Minibinder mutations at the interface with a DUF2283 protein

The target was a bacterial DUF2283 domain-containing protein, possibly a single domain of it. Its site spanned strands, loops and a little helix, mixing hydrophobic side chains with many acidic ones.

Target sequence: MKIEYDKEVDALYIRIQEKKVSQTKEVVEGINLDIDKDGKIIGLEIIGAAERYSLKDIFNISTENLVLEKTPSKP

Starting binder: GRRIYDPRMLAYYLRKLAESGPERDPSALEPLERFARAGILERAAPEARRIFEERARERGIDPSLFDELVEEVRRLAQ

Structure prediction before any mutation:
Amino acid sequence: MKIEYDKEVDALYIRIQEKKVSQTKEVVEGINLDIDKDGKIIGLEIIGAAERYSLKDIFNISTENLVLEKTPSKP
Amino acid sequence: GRRIYDPRMLAYYLRKLAESGPERDPSALEPLERFARAGILERAAPEARRIFEERARERGIDPSLFDELVEEVRRLAQ
């Protein structure tokens, strides 16, 4: 997952996958969802992101109930 | 990577500019001037007009302001 921010136009993009956009759906004004041809989400665009939210809070990422870490093996 | 020729972004900032009134909000004006200087404003404007007019009606803004605002931004970007 990538989080991209363009400070020149205050646009935040959260990218889940690297695919060609088939459709863009506007959730509400300034918040757009990019969707691939199979109906899966490519990413989320937030226009006016720093005006709407604290970017510091957005970039403070944590995970809960995640099973990405391997169970440690004891030598 | 920001999308190029994004009419939704153009309409968003034009709507913000319309709502700020005569004292233009720099947070709306600055992105619009960058679009104009990059030569993107005219290319995206036809679709952005449709989006802006729809949003303007929803918010009680005069939809006919689109042309005036685009011309104002173009002048400022010279």

All structures and outcomes were computed, and none was measured experimentally.

The first variant combined R to P at position 2, R to G at position 3 and M to V at position 9. In the binder's opening loop, R2 had formed a salt bridge with target D6, and R3 with target D34 and E45. M9, in helix 1, had rested against target V9, A11 and I47. The variant scored above the start and became the current lead. Those bridges disappeared, but the new valine still met target V9 and I47, and binder R8 now reached target N32 and E45. No single mutation could be credited.

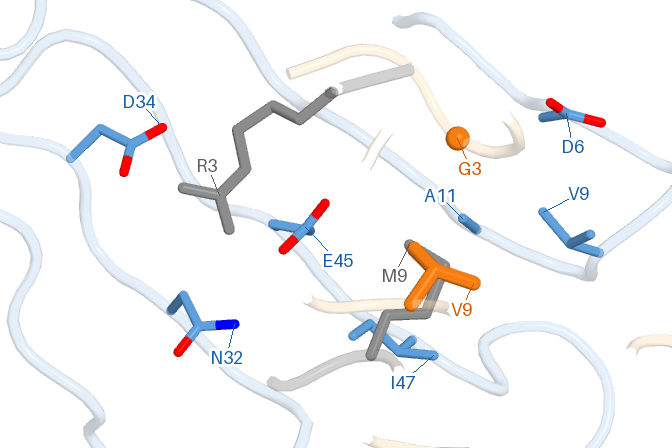
M to V at position 9 and R to G at position 3, with old side chains gray, new ones orange, and target residues including V9, E45 and I47 blue. The close-ups each come from a single predicted structure, whose polar contacts are dashed; the text counts only contacts that most of the models share.

K to L at position 16, P to Y at position 31 and R to I at position 55 came together. The old residues had contacted target E51, V9 and the E26/E29 pair, respectively. Predicted affinity decreased sharply. The binder could not be placed reliably, perhaps because two partners for acidic residues were gone.

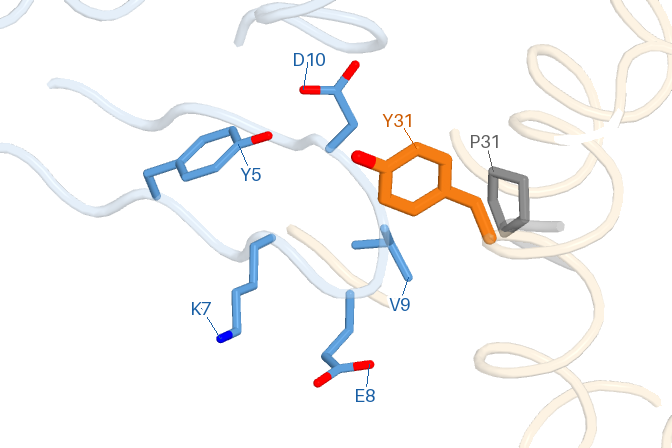
P to Y at position 31, with target E8, V9 and D10.

K to R at position 16 changed the helix 1 lysine paired with target E51. It was predicted to be harmless but no better, and was not kept. Arginine made the same salt bridge, suggesting that either positive side chain could serve.

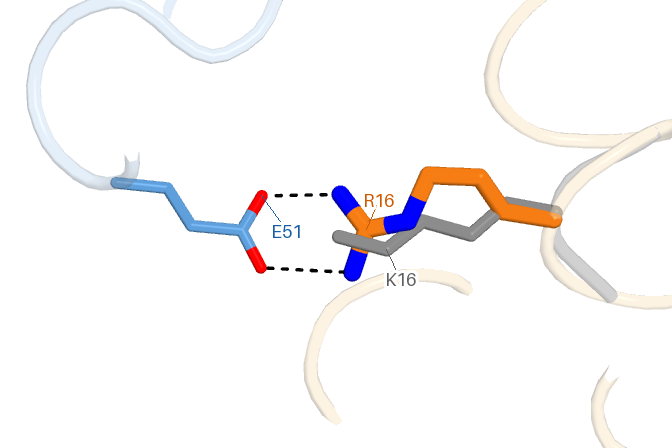
K to R at position 16, with target E51.

Another variant joined Y to H at position 12, Y to V at position 13 and R to F at position 59. Both tyrosines had touched target I47, hydrogen bonding to target R52 and the target V9 backbone, respectively. The arginine had paired with target E29. This variant came out far behind the current lead, with no dependable binding arrangement to show which change mattered.

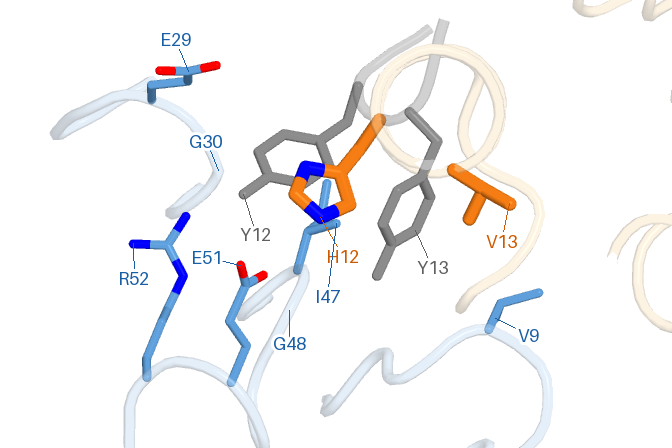
Y to H at position 12 and Y to V at position 13, with target V9, I47 and R52.

R to I at position 55 was then made alone. This helix 3 arginine had bridged to target E26 and lain against target E29. The modelled interface deteriorated. Isoleucine made no lasting contact, probably lacking the reach and charge for this acidic patch.

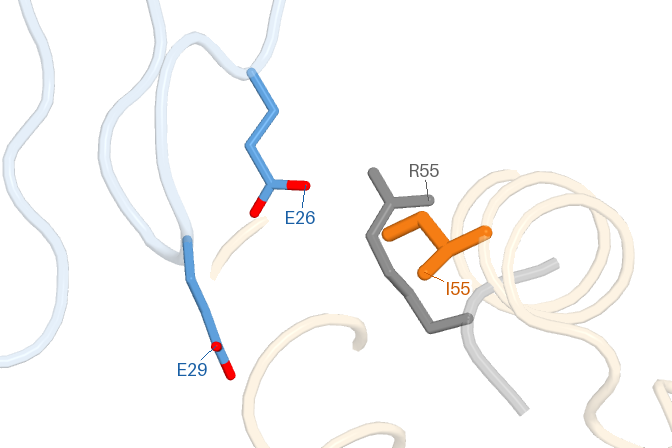
R to I at position 55, with target E26 and E29.

Y to V at position 13 was also made alone, where tyrosine had covered target V9 and I47 and hydrogen bonded to the former's backbone. It scored far below the current lead, and the binder's placement became uncertain. Valine presumably could replace neither ring nor hydroxyl, which may have sufficed to undermine the earlier combination too.

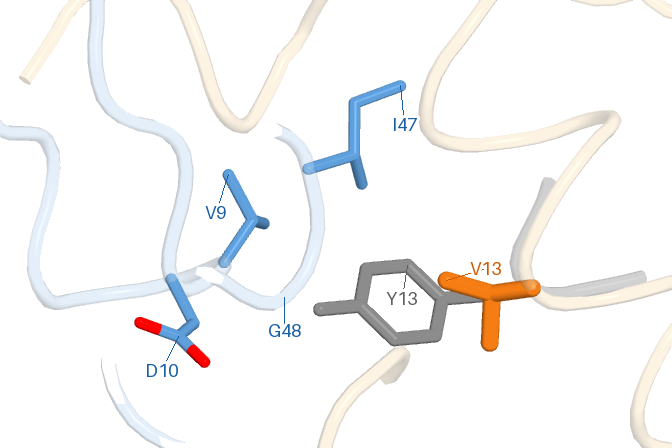
Y to V at position 13, overlaid on the earlier design's pose, with target V9 and I47.

K to I at position 16 revisited the partner of target E51. Predicted affinity decreased, and no reliable complex emerged. Since arginine had been tolerated, positive charge seemed to be what mattered here.

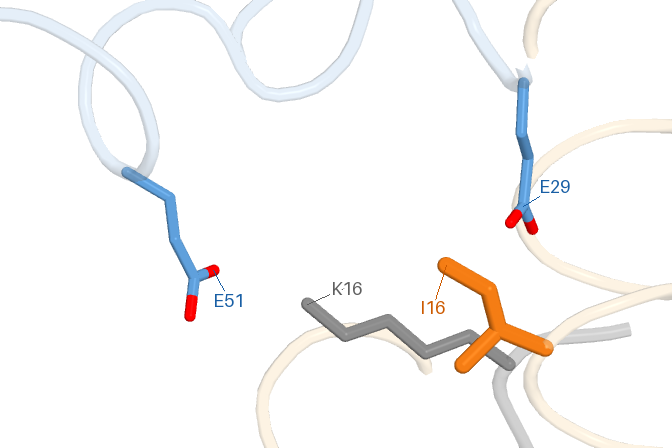
K to I at position 16, with target E29 and E51.

D to F at position 6 replaced a helix 1 aspartate lying near the similarly charged target E45. The modelled interface improved greatly, making this the current lead. Phenylalanine only grazed target D6 and V9, while binder P2 settled against target Y13 and I42, and binder P31 left target V9. Relief of charge repulsion probably mattered more than the ring's own contacts.

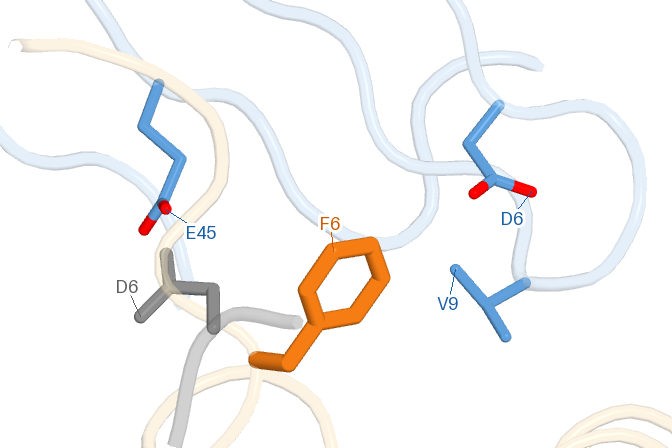
D to F at position 6, with target D6, V9 and E45.

Next came Y to G at position 12, Y to R at position 13 and F to P at position 35. Between them, these rings had covered target V9, E29, G30 and I47. The combination was predicted to be very harmful and gave no trustworthy placement. Lost aromatic packing and a proline within helix 2 were both plausible causes.

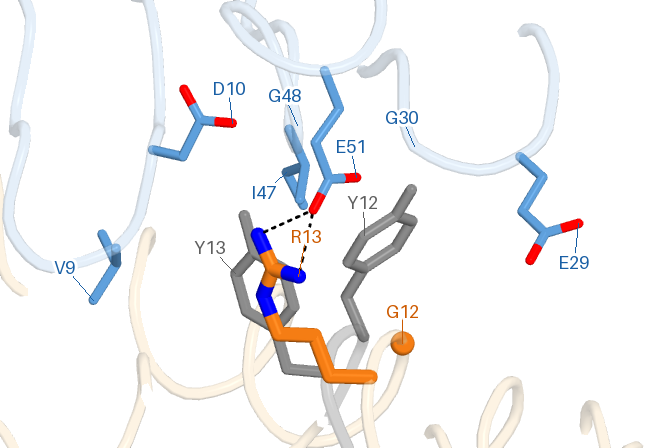
Y to G at position 12 and Y to R at position 13, with target V9, G30 and I47.

R to E at position 8 reversed the charge of a helix 1 residue that had touched target N32 and paired with target E45. The variant fell far behind in the prediction. Glutamate retained the first contact but lost the salt bridge, and some packing elsewhere slipped. The target's nearby acids likely repelled it.

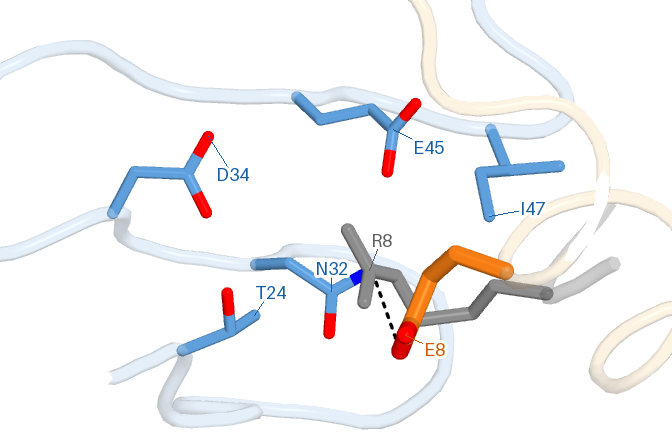
R to E at position 8, with target N32, D34 and E45.

V to W at position 9 altered the side chain seated against target V9 and I47. Predicted affinity decreased steeply, and the binding geometry was unresolved. A spot that had accommodated methionine and valine probably lacked room for a rigid double ring.

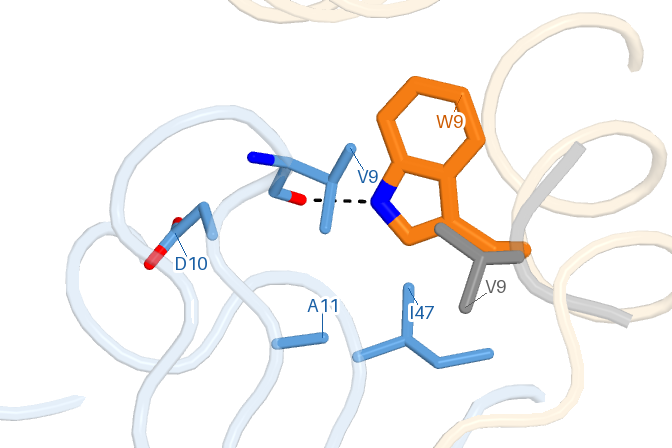
V to W at position 9, with target V9, A11 and I47.

A to R at position 38 changed a helix 2 residue that had made no consistent contact with the target. It came out ahead in the prediction and became the current lead. Arginine formed salt bridges with target D6 and E8, apparently spanning a gap to acids beyond alanine's reach.

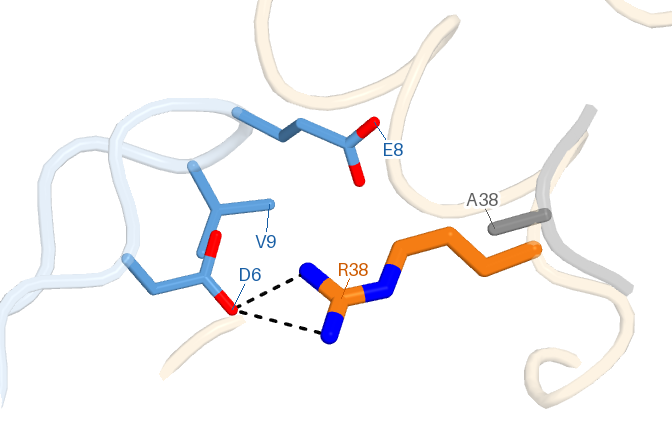
A to R at position 38, with target D6, E8 and V9.

G to W at position 3 replaced a loop glycine that had only brushed target Y13, R15, D34 and E45. The modelled interface deteriorated badly. Tryptophan hydrogen bonded to target E4 and met target Y5, D6 and Y13, but binder P2 lost its packing and its backbone hydrogen bond to target R15. The bulk seemed to displace more valuable contacts than it added.

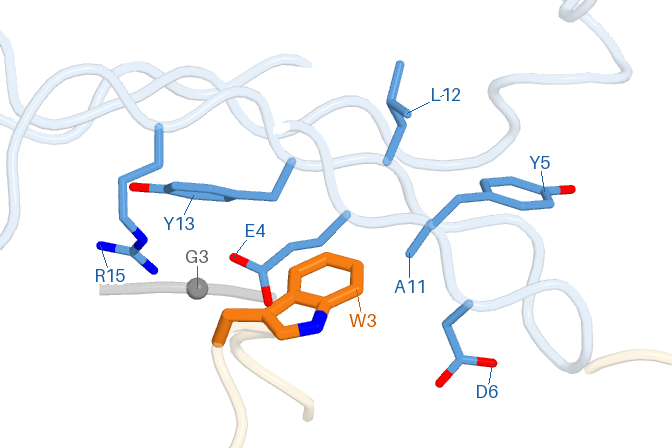
G to W at position 3, with target E4, Y13 and R15.

G to V at position 3 replaced the same lightly touching glycine and scored below the current lead. Valine rested against target Y13 and R15, so contacts did not explain the decline. The loop may have needed glycine's backbone freedom.

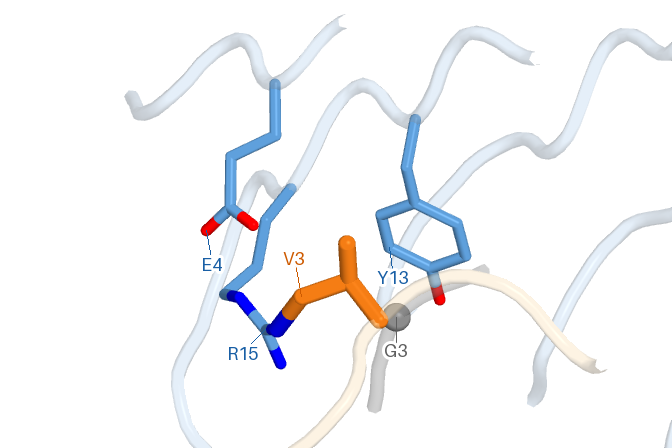
G to V at position 3, with target E4, Y13 and R15.

Y to F at position 12 removed the hydroxyl from a helix 1 residue that had hydrogen bonded to target R52. The mutation was predicted to be strongly harmful. The ring still lay on target E29, G30 and I47, but the bond vanished, as did some other contacts, including binder R38's bridge to target E8. The hydroxyl probably helped hold the whole binder in register.

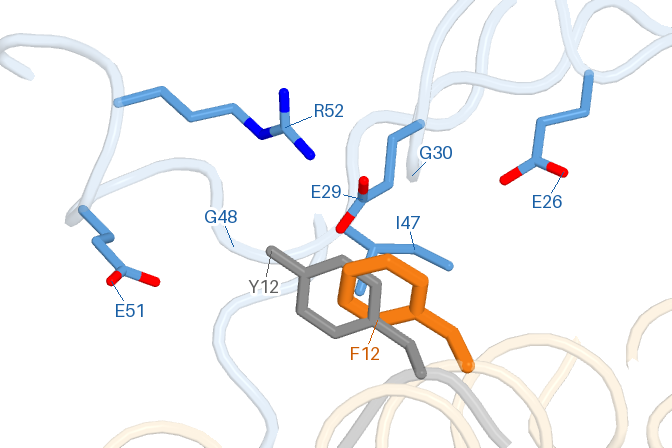
Y to F at position 12, with target E29, I47 and R52.

R to E at position 34 changed a helix 2 residue that had leaned on target E8 and hydrogen bonded to its backbone. Predicted affinity was essentially unchanged, and the current lead stayed. Glutamate sat near the like charge of target E8, which lost its bridge to binder R38. New packing by binder E34 and P31 on target V9 may have compensated.

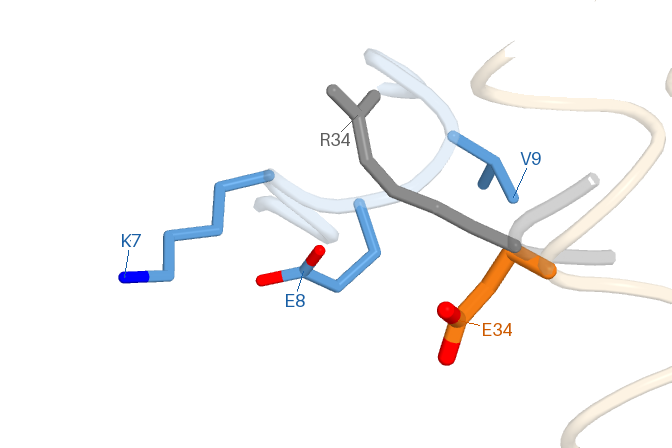
R to E at position 34, with target K7, E8 and V9.

The best design carried P2, G3, F6, V9 and R38. It scored far above the start, with a confidently predicted interface.

Final binder: GPGIYFPRVLAYYLRKLAESGPERDPSALEPLERFARRGILERAAPEARRIFEERARERGIDPSLFDELVEEVRRLAQ

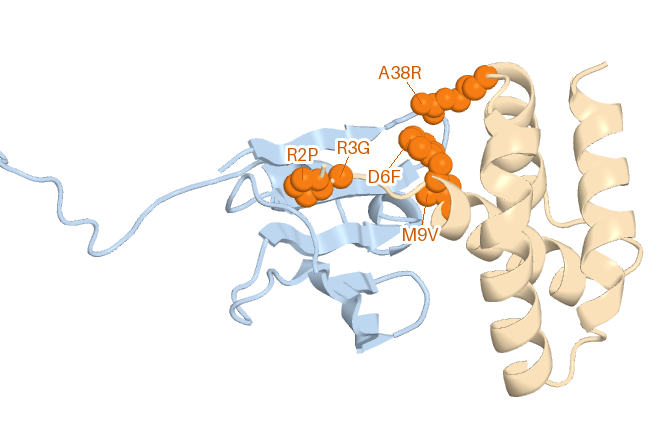
The final complex, with the target pale blue, the binder pale orange and side chains that differ from the start as orange spheres.

The predictions favored an interface built on binder helix 1, with a compact hydrophobic residue at position 9 and tyrosines at 12 and 13. Together these covered target V9 and I47 and supplied hydrogen bonds, notably to target R52. Around them, positive side chains suited the target's acids: binder R8 for target E45, K or R at 16 for target E51, binder R38 for target D6 and E8, and binder R55 for target E26 and E29. Binder R15 and R59 also paired with target E29, though neither was tested alone. Glycine was preferred at binder position 3, and phenylalanine over aspartate at 6. The predictions argued against acids at 6 or 8, bulk at 3 or 9, isoleucine at 16 or 55, and replacing either central tyrosine, whereas position 34 tolerated a reversed charge.